# Reviewing a nanobody interface with a DUF1905 domain-containing protein

The site on this DUF1905 domain-containing protein posed the problem of gripping a surface made largely of loops. It mixed aromatic side chains and prolines with glycines and scattered charges. A binder on such a surface has to cover nonpolar groups without stranding polar ones away from water.

Target sequence: MQLTFSGEVFHWRGPAPHHWVAVPAEDSEELATRPELSYGWGCIPAVVSVGRSRFETSLMPKDGRYLVPIKVAVRRAEGIELGDTIALDVRIGE

Starting nanobody (VHH): DVQLVESGGGLVQPGGSLRLSCAASGRIDDDYAMGWFRQAPGKEREFIGAINLIFGSPYYALSEKGRFTISRDNSKNTLYLQMNSLRPEDTAVYYCAAILWDEVRNPGAAYWGQGTLVTVSS

All structures and binding effects described here were computed, not measured. Residues are numbered sequentially along each chain, without an antibody numbering scheme. Every mutation was in the binder, and the parent sequence means the best design at that point.

## CDR3 and the neighbouring loops

The first mutant combined Y59->T in CDR2 with W101->R in CDR3. The starting design had no reliable pose, so none of its residues had assignable contacts. The mutant was predicted to be the weaker binder. It had no dependable placement either, leaving the loss unexplained.

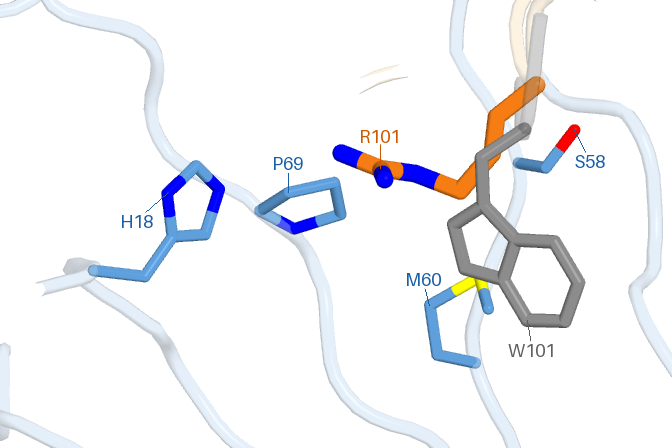
W101->R is shown near target H18, S58, M60 and P69, with the old side chain gray, the new one orange and target residues blue. The close-ups each come from a single predicted structure, whose polar contacts are dashed; a bond that most other predictions lack is treated as absent in the text.

I99->P and V104->R replaced two aliphatic CDR3 residues. For predicted binding, the pair was detrimental. Proline restricts the backbone and arginine adds charge, but no pose emerged to suggest which mattered.

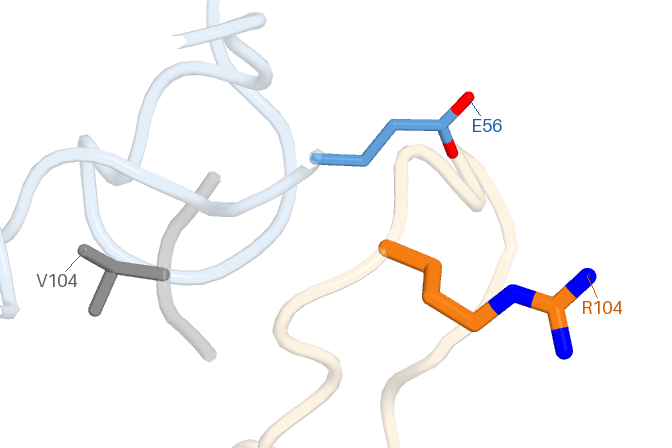
V104->R is shown with target E56.

N52->D in CDR2 and R105->G in CDR3 together made the binder more negative. According to the structural model, they decreased binding. The complex remained too uncertain to support an electrostatic explanation.

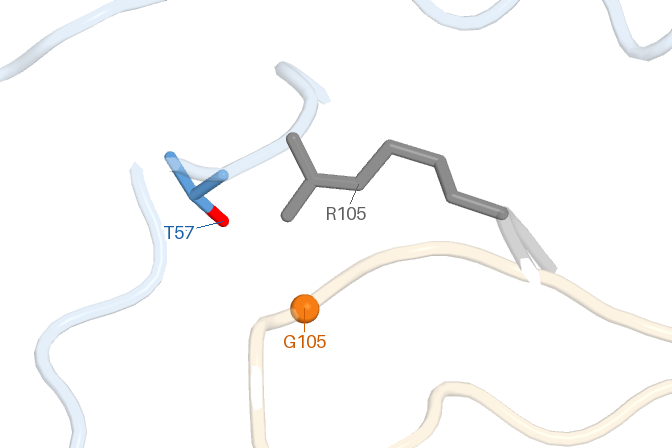
R105->G is shown with target T57.

The W101->F and R105->N mutant put a smaller ring and a neutral amide into CDR3. It was computed to bind more weakly than the parent sequence, again without settling on the target.

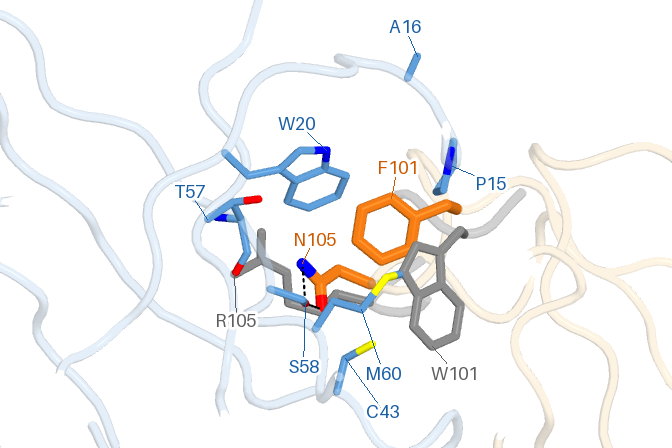
W101->F and R105->N appear among target P15, W20, C43 and M60.

F55->D exchanged a CDR2 ring for a carboxylate, alongside W101->Y in CDR3. The combination was detrimental to modelled binding and gave no trustworthy contacts.

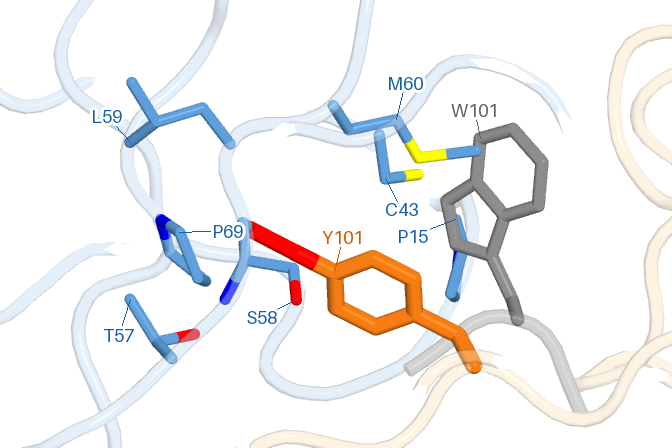
W101->Y appears near target P15, C43, S58 and M60.

A33->I enlarged a CDR1 side chain and came with I99->P. In the model, the two decreased binding. No clear pose formed, and their effects could not be separated.

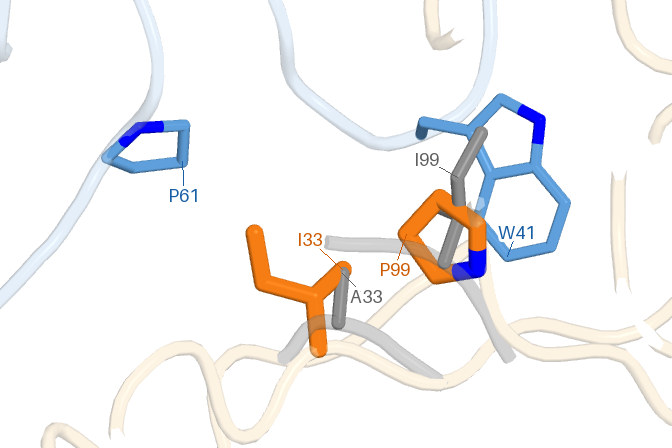
A33->I and I99->P are drawn with target W41 and P61.

W101->Y was then made alone. This mutant was predicted to be neither stronger nor weaker, and the starting design remained the parent sequence. Its placement was still uncertain, but tolerance of tyrosine suggested that F55->D had driven the loss when the two were paired.

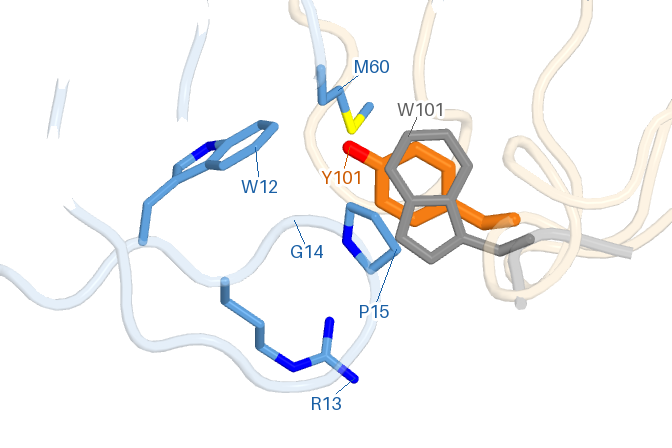
W101->Y is drawn with target W12, R13, G14, P15 and M60.

N52->I replaced a polar CDR2 amide with a branched hydrocarbon, while W101->M replaced a rigid CDR3 ring system with a flexible chain. For predicted binding the pair was beneficial, and it became the parent sequence. A defined pose now appeared, in which binder I52 grazed target P15 and binder M101 had no consistent partner. Such sparse contacts did not explain the gain. Removing a polar group or an awkward bulk may have let the surrounding surface seat, but neither mutation was isolated.

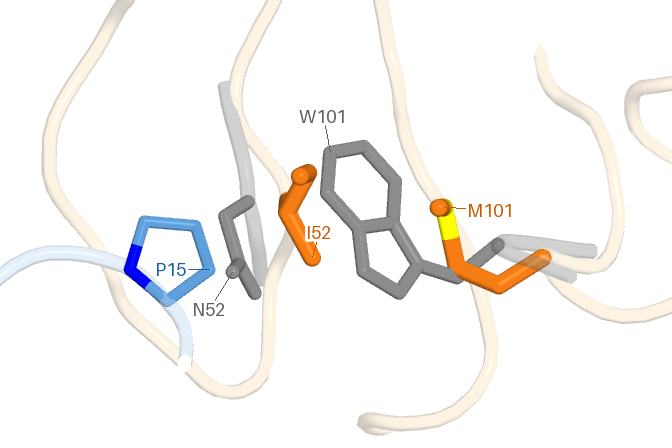
W101->M and N52->I are shown with target P15.

## The binder surface around target W41

I99->Y and R105->T changed CDR3 residues that rested against target W41 and Y39, respectively. According to the model, they greatly decreased binding, and the defined pose disappeared. Tyrosine may have crowded the target tryptophan, or threonine may have been too short to reach the target tyrosine.

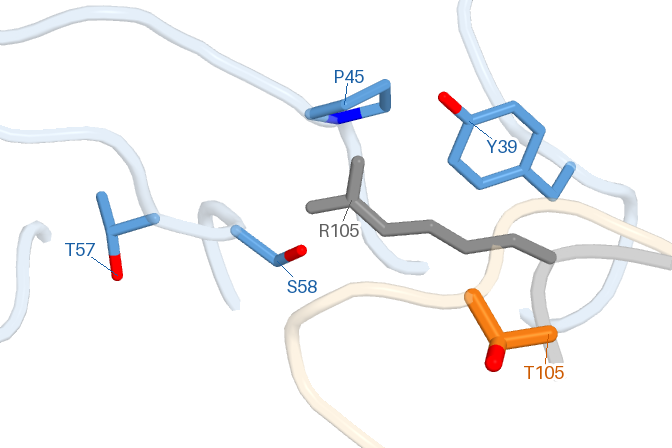
R105->T is shown near target Y39, P45, T57 and S58.

The I52->A and A97->G mutant trimmed a CDR2 residue lightly touching target P15 and a CDR3 residue lying against target W41. It was predicted to be a much weaker binder and could not be placed reliably. Both mutations removed nonpolar surface, and glycine could also have loosened the base of CDR3.

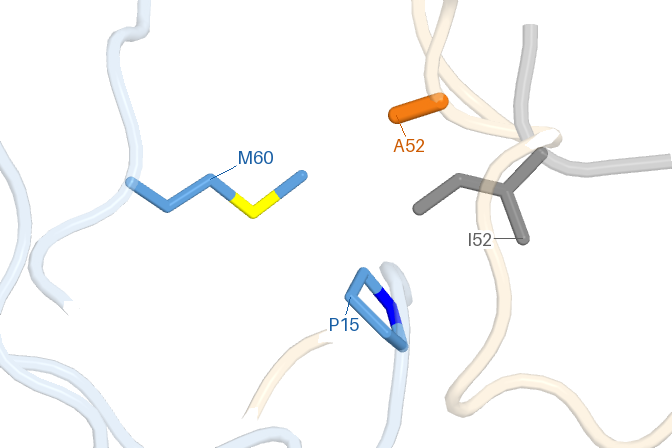
I52->A appears with target P15 and M60.

G35->S in CDR1 and I99->T in CDR3 introduced hydroxyls near target W41, which the glycine had skimmed and the isoleucine had pressed against. The pair was strongly detrimental to computed binding, leaving no stable placement. A plausible cost was burying polar groups beside the indole without suitable partners.

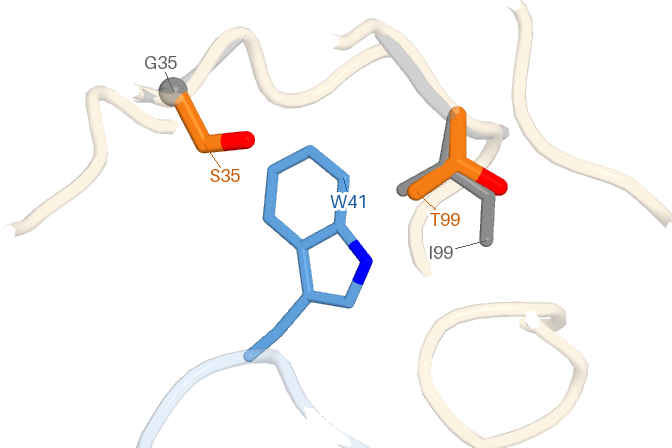
I99->T and G35->S appear with target W41.

I99->P was next paired with M101->Y. The isoleucine had contacted target W41, whereas the methionine had no regular contact. Modelled binding decreased sharply, and the pose became too uncertain to read.

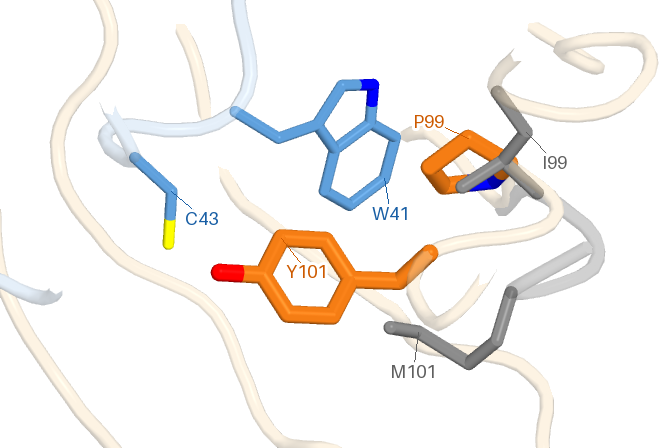
M101->Y and I99->P are drawn with target W41 and C43.

The single I99->P mutant altered the same contact with target W41 while retaining binder M101. It was predicted to be far weaker than the parent sequence and also lacked a defined pose. Proline was therefore sufficient for a large loss, probably because it removed isoleucine's packing surface, constrained the backbone, or both. The effect of M101->Y remained unknown.

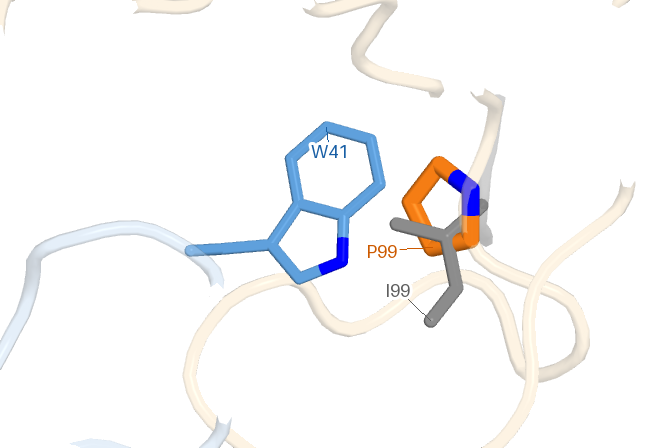
I99->P is drawn with target W41.

## CDR3 along the target's loops and strands

D102->Y replaced a CDR3 aspartate with no persistent target contact, and R105->K replaced an arginine lying against target Y39. The pair was beneficial for predicted binding and was carried forward in the parent sequence. Binder Y102 met target M60, while binder K105 kept the Y39 contact and formed a salt bridge with target E56.

CDR2 gained contacts too: binder I52 reached target M60, binder F55 reached target L67, and binder I54 made a backbone hydrogen bond with target W12. Tyrosine plausibly suited the methionine better than a carboxylate had, and lysine offered both a hydrocarbon stem and a complementary charge. The gain could not be assigned to either alone.

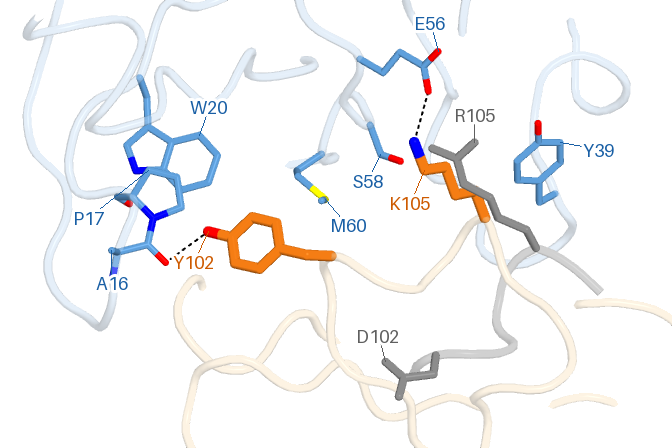
R105->K and D102->Y are shown among target A16, P17, Y39, E56 and M60.

I99->Q put an amide where isoleucine had lain against target W41. According to the structural model, it greatly decreased binding. The glutamine still touched W41 and even hydrogen-bonded to it, while binder I54 lost contact with target P15. The new bond apparently could not repay the cost of desolvating an amide and giving up isoleucine's shape. That reading also fitted the losses in mutants with proline, threonine or tyrosine here.

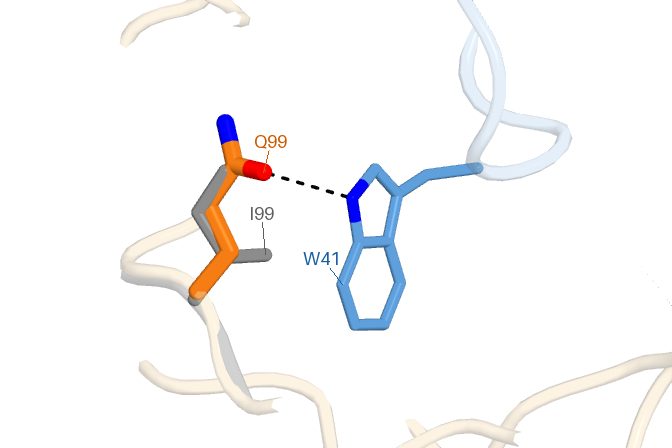
I99->Q is shown with target W41.

## CDR1 and CDR2 against the target

The D30->G and F55->L mutant changed a CDR1 residue that brushed target P15 and a CDR2 ring nestled among target W12, W20, M60, P61, K62 and L67. It was computed to be the weaker binder. Leucine kept the ring's other partners but no longer reached M60 or P61. Binder I54 traded target P15 for H18, binder S57 hydrogen-bonded to target K62, and binder K105 met target P45. Leucine may have filled this aromatic patch less well, although added flexibility from glycine could also have contributed.

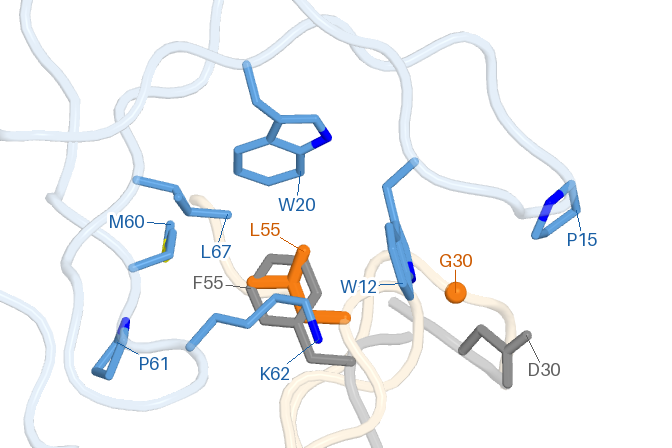
F55->L and D30->G appear among target W12, P15, W20, M60, P61, K62 and L67.

I52->W enlarged the residue touching target M60, while K105->L replaced the lysine engaging target Y39 and E56. For predicted binding, the combination was severely detrimental. The pose shifted, with binder W52 against target W12, P15 and M60. Binder L105 touched target C43 and made a backbone hydrogen bond with target Y39, but the salt bridge was gone.

In the binder's framework, L62 gained target A32, G64 and Y66, while F47 lost target G40. Binder I54 lost both its hydrogen bond to target W12 and its contact with P15. The tryptophan's bulk may have displaced the binder, or the missing charge may have let it slide.

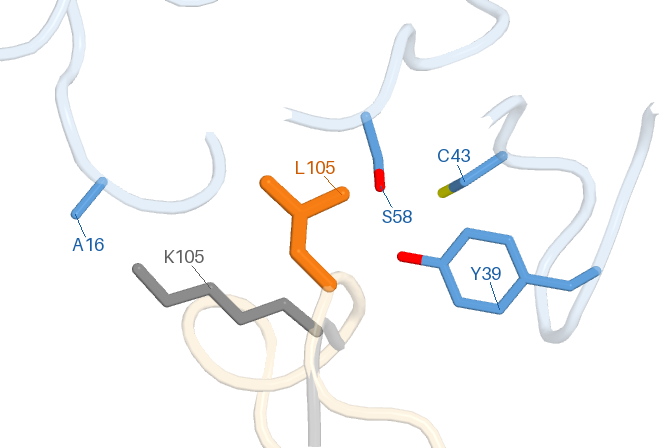
K105->L appears near target A16, Y39, C43 and S58.

A33->I, on its own, enlarged a CDR1 alanine that touched target W41. According to the model, it increased binding, and the mutation was kept. Binder I33 remained against W41, binder A50 lost its contact with that ring, and binder I52 gained target P61. The branched side chain probably fitted more closely around the indole. Its earlier appearance in a weaker mutant had been alongside I99->P and in a different parent sequence, either of which could have masked a benefit.

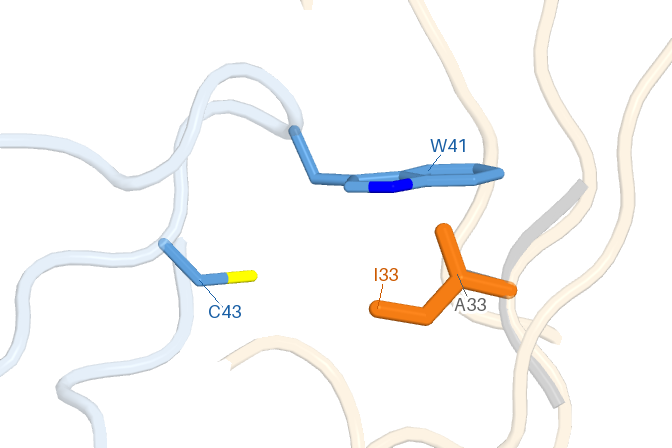
A33->I is drawn with target W41 and C43.

## The assembled interface

That mutant was the best design overall, predicted to bind far better than the start and modelled with a confident interface. It carried A33->I, N52->I, W101->M, D102->Y and R105->K.

Final sequence: DVQLVESGGGLVQPGGSLRLSCAASGRIDDDYIMGWFRQAPGKEREFIGAIILIFGSPYYALSEKGRFTISRDNSKNTLYLQMNSLRPEDTAVYYCAAILMYEVKNPGAAYWGQGTLVTVSS

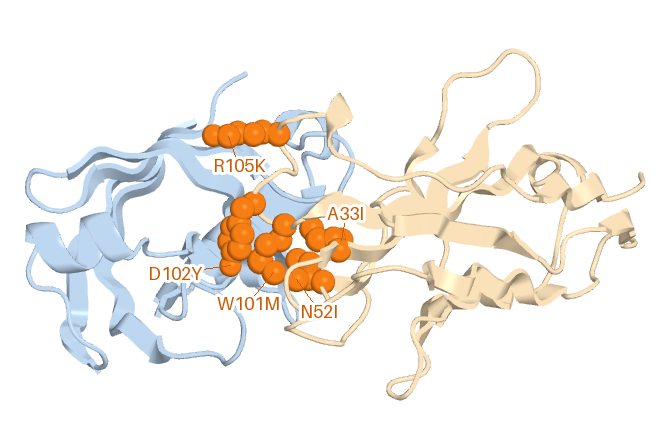
The whole final complex is shown with the target pale blue, the binder pale orange and the side chains that differ from the start as orange spheres.

The predictions favored a close nonpolar enclosure for target W41, built from binder I33, A97 and I99 with framework F37 and F47. Binder Y59 added a hydrogen bond to the backbone of W41. The isoleucines at 33 and 99 had the firmest support, because single mutations tested both.

In CDR2, the favored arrangement placed a medium-sized aliphatic residue at 52 against target M60 and P61, and an aromatic ring at 55 against target W12, W20, K62 and L67. Between them, binder I54 lay along target W12, G14 and P15 and kept its backbone hydrogen bond.

In CDR3, the final model placed M101 on target M60 and V104 on target C43. Binder Y102 now rested on target P17 and hydrogen-bonded to the backbone of target A16, while lysine at binder position 105 served both target Y39 and E56. The preferences at 52, 55, 101, 102 and 105 rested mainly on paired mutations and were less certain.

The predictions argued most clearly against proline or glutamine at binder position 99. More tentatively, they disfavored hydroxyls or cavities around target W41, very small or very bulky residues at binder position 52, and loss of the ring at 55 or the positive charge at 105. Added contacts did not by themselves improve predicted binding when the existing fit was disturbed.